User: My target is a bacterial ACT domain-containing protein, and I have a minibinder for it.

Target: MSVQLAVFLENHPGKLESITKALAEAGVNIRGFSMASEGEYGVLKILADDPEKAYRVLKERHYTLSRRTVEIALIDDRPGGLHELLTTLSSRQINIEDCYGITLEEGCRAAIVLDVERFPEAEAVLRENGVRLLGEGEQL

Starting binder: RSMVEILKQRAIDLARQIADIIVKYGLDEFDEKAIDLFSKIPKGAVKTVKEYRELISELESLLKDVEKEAKKKQ

In silico complex, binder last:
Amino acid sequence: MSVQLAVFLENHPGKLESITKALAEAGVNIRGFSMASEGEYGVLKILADDPEKAYRVLKERHYTLSRRTVEIALIDDRPGGLHELLTTLSSRQINIEDCYGITLEEGCRAAIVLDVERFPEAEAVLRENGVRLLGEGEQL
Amino acid sequence: RSMVEILKQRAIDLARQIADIIVKYGLDEFDEKAIDLFSKIPKGAVKTVKEYRELISELESLLKDVEKEAKKKQ
């Protein structure tokens, strides 16, 4: 299991920049991100190399944010790689609430961040089918 | 103009109110619940009028709890 930050922000010019500037000044690297927005409303999801430091830095700047435990599946970056992952979950009737992907090494490795129902069962199903999951404290 | 769009905007307005109060009064204990609900508003799955009304009900309940704790810090 891995830690993701989720940050509420108003989607104004400069707001996302302020978050990335704060993390850069603190020496925190962003390994991946995803933003969902509707008008001036947004939730930014961040995978940081040091999530506890990232949390402190942003909290000191008075952002509304939380730490969430997520699964990160490591798959082959090739045709069918993502499909095989999704088939593994759907064959057990496990719904994916949200996901996003990160290419780690083009043509070789990718990471899929998963927000799934029934998290302990989903983790077990993935491991039983040989899907590599990023371990606690392990970095991309 | 659709009912879904109206309800979505209501949910967004509630989220902004909740976040403003949390920040103003340093109510970090509400962050986790707040973000959990806020994340549901822009999710990619199509939401029905019923689902939005349920989400709005949860947001309204959270707003009342946050306002109650904020009064203790005035």
């Amino acid at each position: 299991m891995s830690v993701q930050l989720a940050v509420f922000l108003e989607n104004h010019p400069g707001k996302l920049e302020s978050i990335t500037k704060a993390l850069a000044e603190a020496g925190v690297n962003i390994r991946g991100f995803s933003m969902a927005s509707e008008g001036e409303y947004g939730v930014l999801k961040i995978l940081a190399d040091d999530p506890e430091k990232a949390y402190r830095v942003l909290k000191e700047r008075h952002y509304t944010l939380s730490r969430r435990t997520v699964e990160i599946a490591l798959i082959d970056d090739r045709p069918g790689g993502l499909h095989e992952l999704l088939t593994t979950l759907s064959s057990r009737q496990i719904n994916i609430e949200d996901c996003y992907g990160i290419t780690l090494e083009e043509g070789c490795r990718a990471a899929i961040v998963l927000d799934v129902e029934r998290f302990p069962e989903a983790e077990a199903v993935l491991r039983e089918n040989g899907v590599r999951l990023l371990g606690e404290g392990e970095q991309l | 103009r659709s009912m879904v769009e109206i309800l979505k905007q209501r949910a967004i307005d509630l989220a902004r109110q909740i976040a403003d109060i949390i920040v103003k009064y340093g109510l970090d204990e509400f962050d986790e619940k707040a973000i959990d609900l806020f994340s549901k508003i822009p999710k990619g799955a199509v939401k029905t009028v019923k689902e939005y009304r349920e989400l709005i009900s949860e947001l309204e309940s959270l707003l009342k709890d946050v306002e109650k704790e904020a009064k203790k810090k005035q």

What is the site like?

Advisor: It lies mostly on the target's strands, where A6, F8, Y41, V43 and L65 offer nonpolar surface among acidic E10, E38 and E40 and basic K45, K59 and R68. The binder meets it with two helices. All structures and binding effects here are computed predictions, with no experimental measurements behind them.

User: Take the starting binder as the working design, against which candidates are compared. What does the mutation E29->Q do?

Advisor: It is predicted to be neutral. Neither side chain at this position in the binder's second helix keeps a contact with the target, and E29 stays.

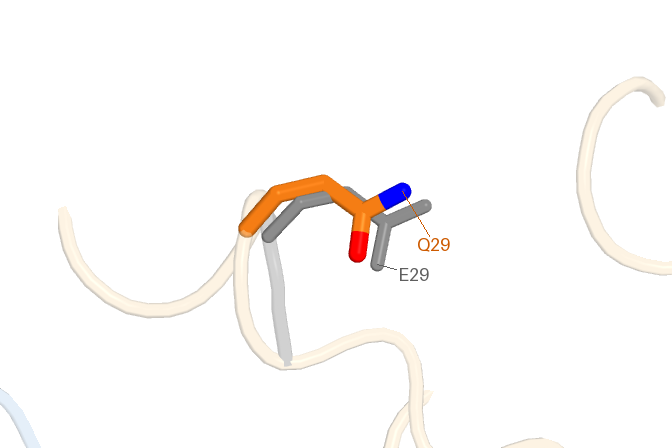
E29->Q is shown with the old side chain gray and the new one orange; target residues, blue in close-ups, are too distant to appear here. Here and below, any dashes link polar atoms that lie close in one sampled model; the text goes by what most predictions agree on, which may be fewer bonds.

User: What about I35->Q, in the same helix?

Advisor: Predicted affinity decreases sharply, so I35 stays. It nestles among the target's A6, F8, T64, L65 and S66, whereas the glutamine candidate cannot be placed reliably. A polar amide probably suits this largely nonpolar patch badly.

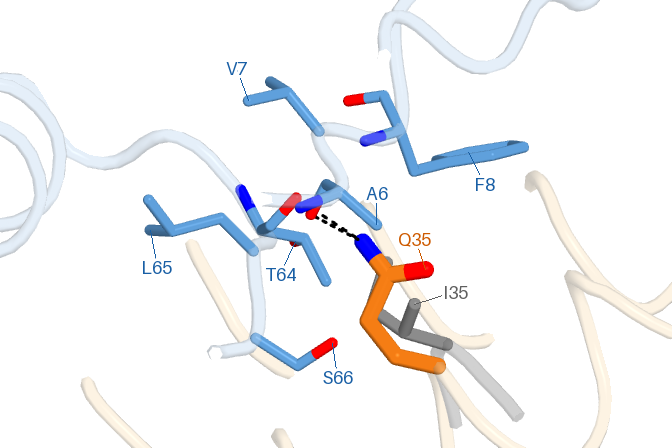
I35->Q is shown with target A6, F8, T64, L65 and S66.

User: And A19->L + G26->K + F38->Y?

Advisor: The combination is predicted to be tolerated, without a gain, and is not kept. In the first helix, L19 reaches beyond target F8 to Y41 and T64. K26, in a loop, newly touches target H62. Y38 still lies against target F8 and hydrogen-bonds to the backbone of E38 and Y41. However, binder I12, I41 and P42 lose contact with target Y41, which may offset these additions.

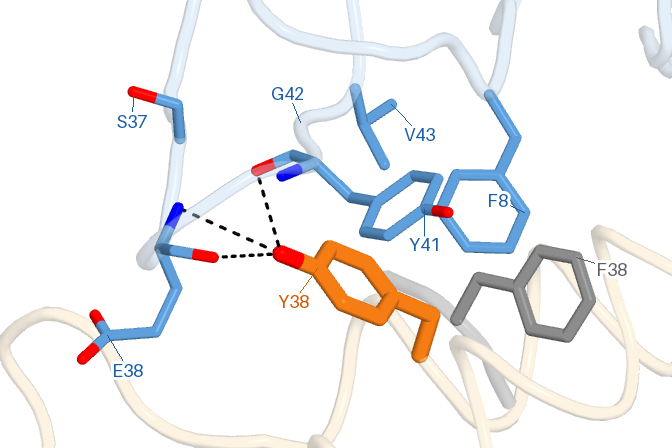
F38->Y is shown with target F8, E38, Y41, G42 and V43.

User: How does D31->S + D36->Q + F38->Y fare?

Advisor: It is predicted to be damaging and is set aside. These second-helix mutations remove two salt bridges, from binder D31 to target K59 and from binder D36 to target R68. That could explain the result, but the bound arrangement is uncertain and no single mutation can be blamed.

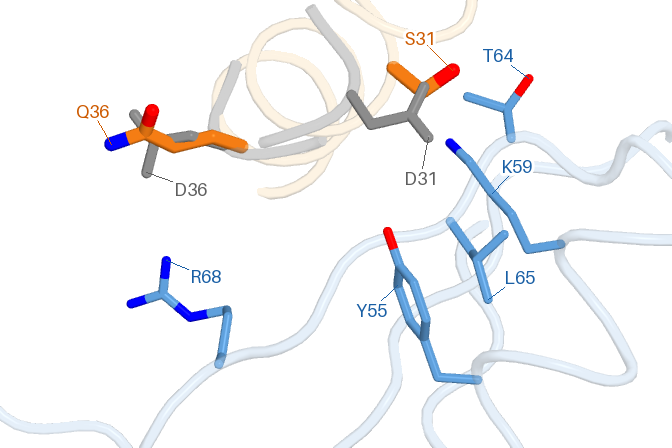
D31->S + D36->Q is shown with target Y55, K59, T64, L65 and R68.

User: What about I35->F?

Advisor: This is a poorer predicted binder, again without a dependable bound structure. Phenylalanine is hydrophobic too, so isoleucine's size and shape seem to matter in the patch around target A6 and L65. I35 stays.

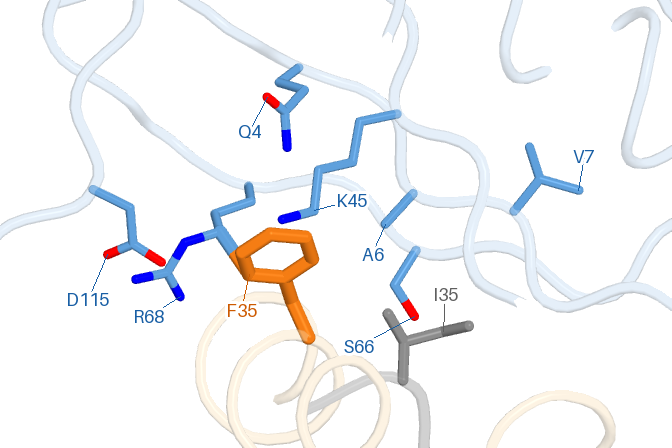
I35->F is shown with target A6, V7, K45, S66 and R68.

User: And D28->T?

Advisor: Predicted affinity is about the same, and D28 remains. Threonine gives up the second helix's salt bridge from this position to target K59 but still rests against the lysine, so this charge appears dispensable.

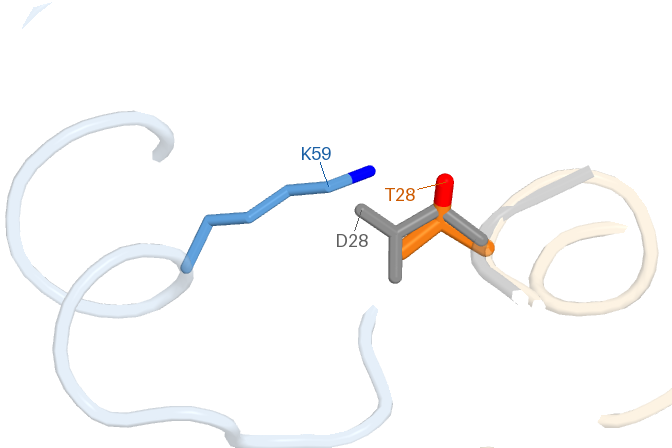
D28->T is shown with target K59.

User: What does I41->F do?

Advisor: It is predicted to be neutral and is not adopted. This second-helix side chain trades contact with target Y41 for contact with target E38, apparently an even exchange.

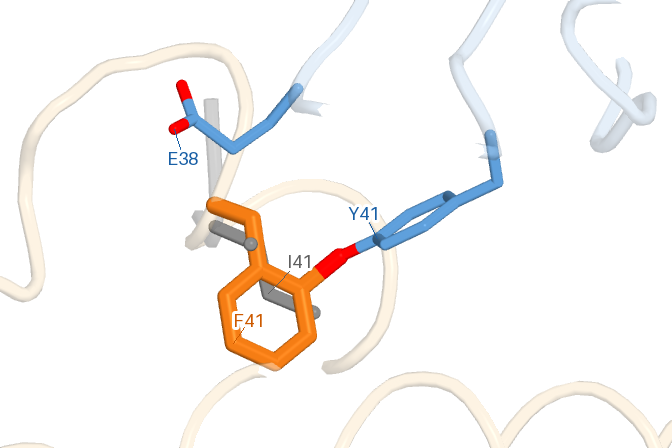
I41->F is shown with target E38 and Y41.

User: How about A19->S + F38->A + I41->V?

Advisor: This candidate is predicted to be advantageous and becomes the working design. S19 stays against target F8, and its hydroxyl adds a hydrogen bond to target T64. A38, though small, touches target F8 and Y41 and preserves the backbone hydrogen bond to Y41, while V41 only grazes target E38 and Y41. Elsewhere, binder Q9 gains a hydrogen bond to target E40, and binder D36 loses its salt bridge. The new hydrogen bonds may help, but the three mutations cannot be credited separately.

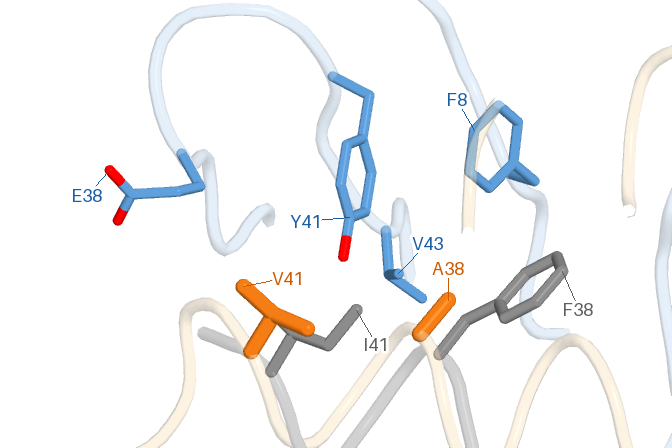
F38->A + I41->V is shown with target F8, E38, Y41 and V43.

User: What happens with I12->Q?

Advisor: Predicted affinity decreases, so I12 is retained. From the first helix it lies across target E38, E40 and Y41. Glutamine keeps the Y41 contact and hydrogen-bonds to the E38 backbone, which seemingly does not repay the lost packing. Binder Q9 also loses its hydrogen bond, and binder R16 its salt bridge to target E10.

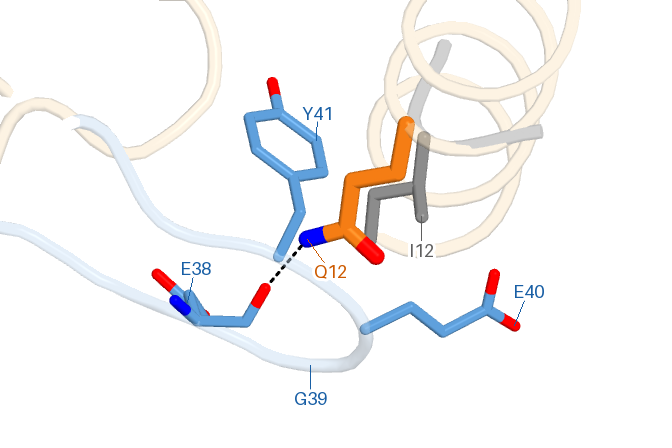
I12->Q is shown with target E38, G39, E40 and Y41.

User: And R16->L, one turn along?

Advisor: It is predicted to be strongly beneficial and enters the working design. Arginine lies against target F8, E40 and Y41 and forms salt bridges with E10 and E40. Leucine touches all four without any charge. A compact hydrophobic group beside the two aromatic rings is probably worth more than those salt bridges.

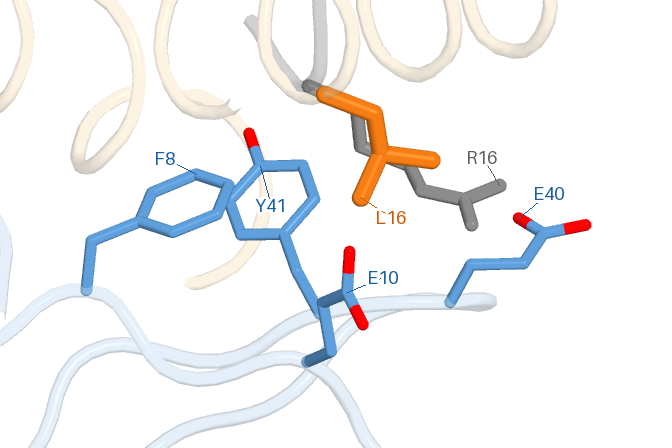
R16->L is shown with target F8, E10, E40 and Y41.

User: What about K8->I + L16->M + S39->Y?

Advisor: That is a far poorer predicted binder, and the working design stands. In the first helix, I8 still touches target E38 but lacks lysine's salt bridge, and M16 loses contact with target F8 and E10. In the second, S39 only brushes target V43, whereas Y39 meets A6, V43, K45 and R68 and hydrogen-bonds to Q4. The first-helix losses may dominate, though the bulky tyrosine could also contribute.

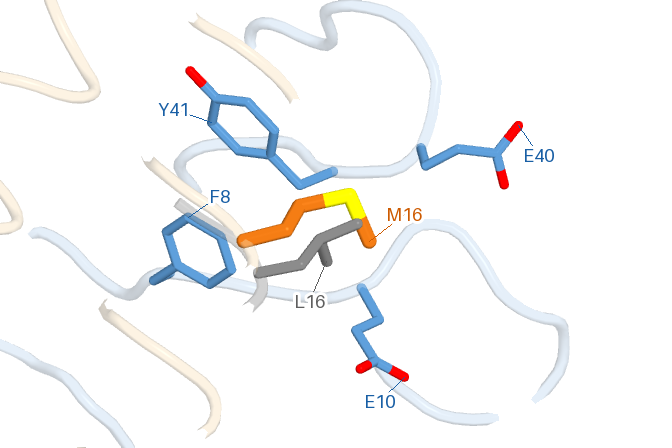
L16->M is shown with target F8, E10, E40 and Y41.

User: And L16->V alone?

Advisor: It is predicted to be deleterious, so L16 stays. Of leucine's four target partners, valine keeps only Y41. It is probably too short to span the gap to F8, suggesting that reach matters alongside hydrophobicity.

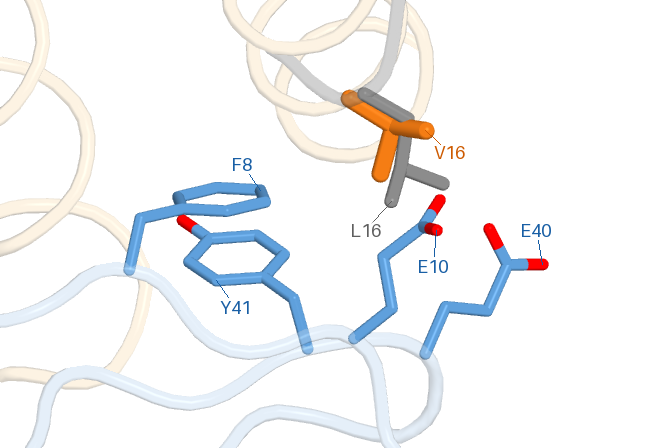
L16->V is shown with target F8, E10, E40 and Y41.

User: What does S39->D do?

Advisor: Predicted affinity increases, and D39 joins the working design. Where serine hardly reaches target V43, aspartate rests on it and forms salt bridges with target K45 and R68. Those two positive charges apparently outweigh repulsion from the target's nearby D98.

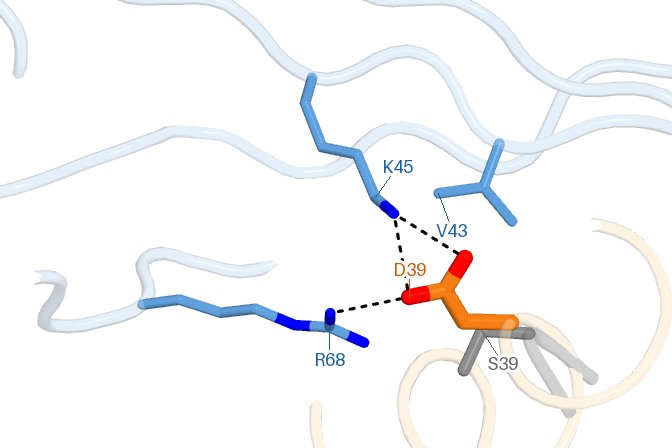
S39->D is shown with target V43, K45 and R68.

User: How about S19->N?

Advisor: The mutation is predicted to be tolerated, with no advantage, so S19 remains. Both small polar side chains touch target F8 and hydrogen-bond to target T64, which likely explains the tie.

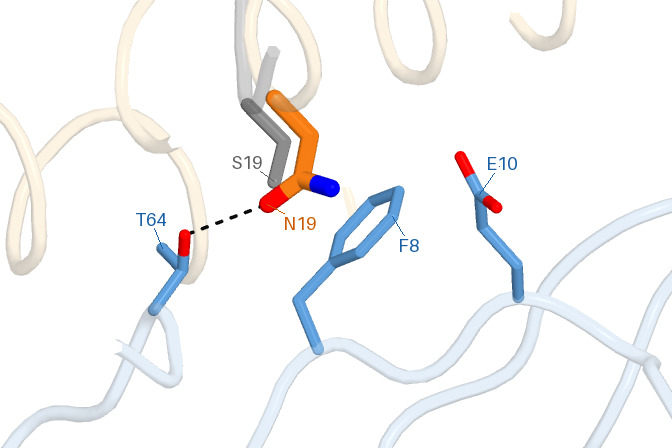
S19->N is shown with target F8, E10 and T64.

User: And A38->L?

Advisor: Predicted affinity hardly changes, and A38 is kept. Leucine makes the same contacts with target F8 and Y41, including the backbone hydrogen bond, so extra bulk seems to add little here.

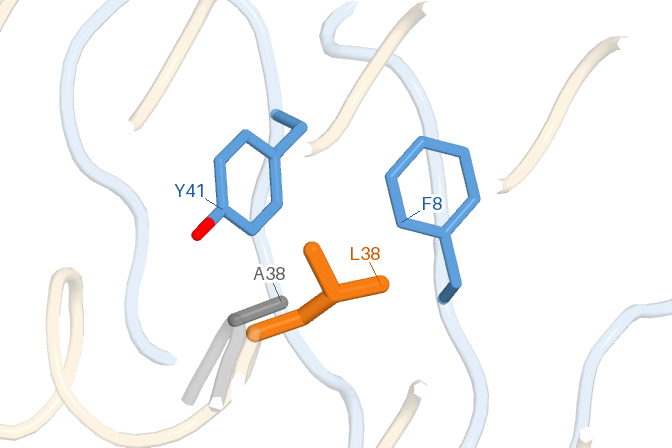
A38->L is shown with target F8 and Y41.

User: What about D20->T?

Advisor: It is predicted to be neutral, leaving D20 in place. Threonine removes a first-helix negative charge near target E10 and scarcely contacts that residue. Any relief may be offset as binder I35 and D36 lose their polar links to target R68.

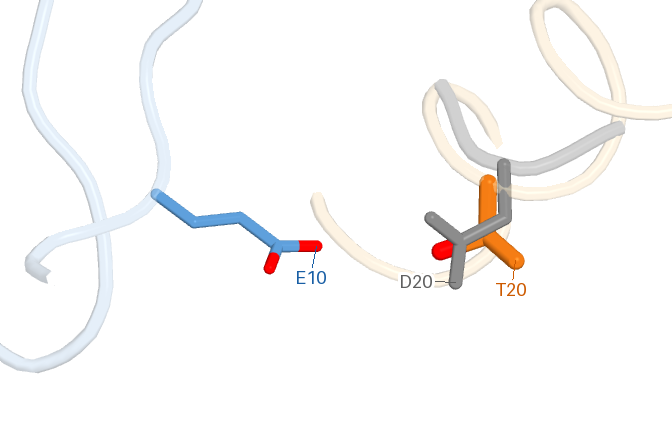
D20->T is shown with target E10.

User: Which design is best overall?

Advisor: The working design, carrying R16->L + A19->S + F38->A + S39->D + I41->V. It is a far better predicted binder than the start, with a confidently modelled interface.

Final binder: RSMVEILKQRAIDLALQISDIIVKYGLDEFDEKAIDLADKVPKGAVKTVKEYRELISELESLLKDVEKEAKKKQ

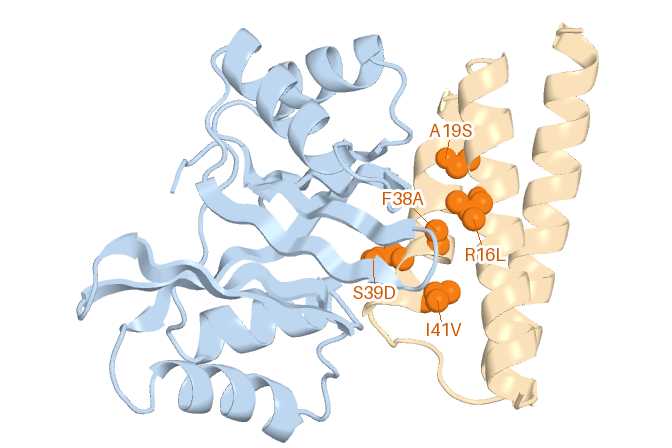
The final complex is shown with the target pale blue, the binder pale orange and the side chains that differ from the start as orange spheres.

User: So what does this target want from a binder?

Advisor: The predictions favor well-fitted aliphatic side chains at three binder positions: I12 against target E38, E40 and Y41, L16 spanning target F8 and Y41, and I35 in the patch around target A6 and L65. They also favor aspartate at 39, facing target K45 and R68. Binder K8, D31 and D36 may be worth keeping for their salt bridges, though that evidence comes only from combined mutations. Serine or asparagine suits position 19, and positions 20, 28, 29, 38 and 41 appear more forgiving. The predictions argue against glutamine at 12 or 35, phenylalanine at 35, and either charged arginine or short valine at 16.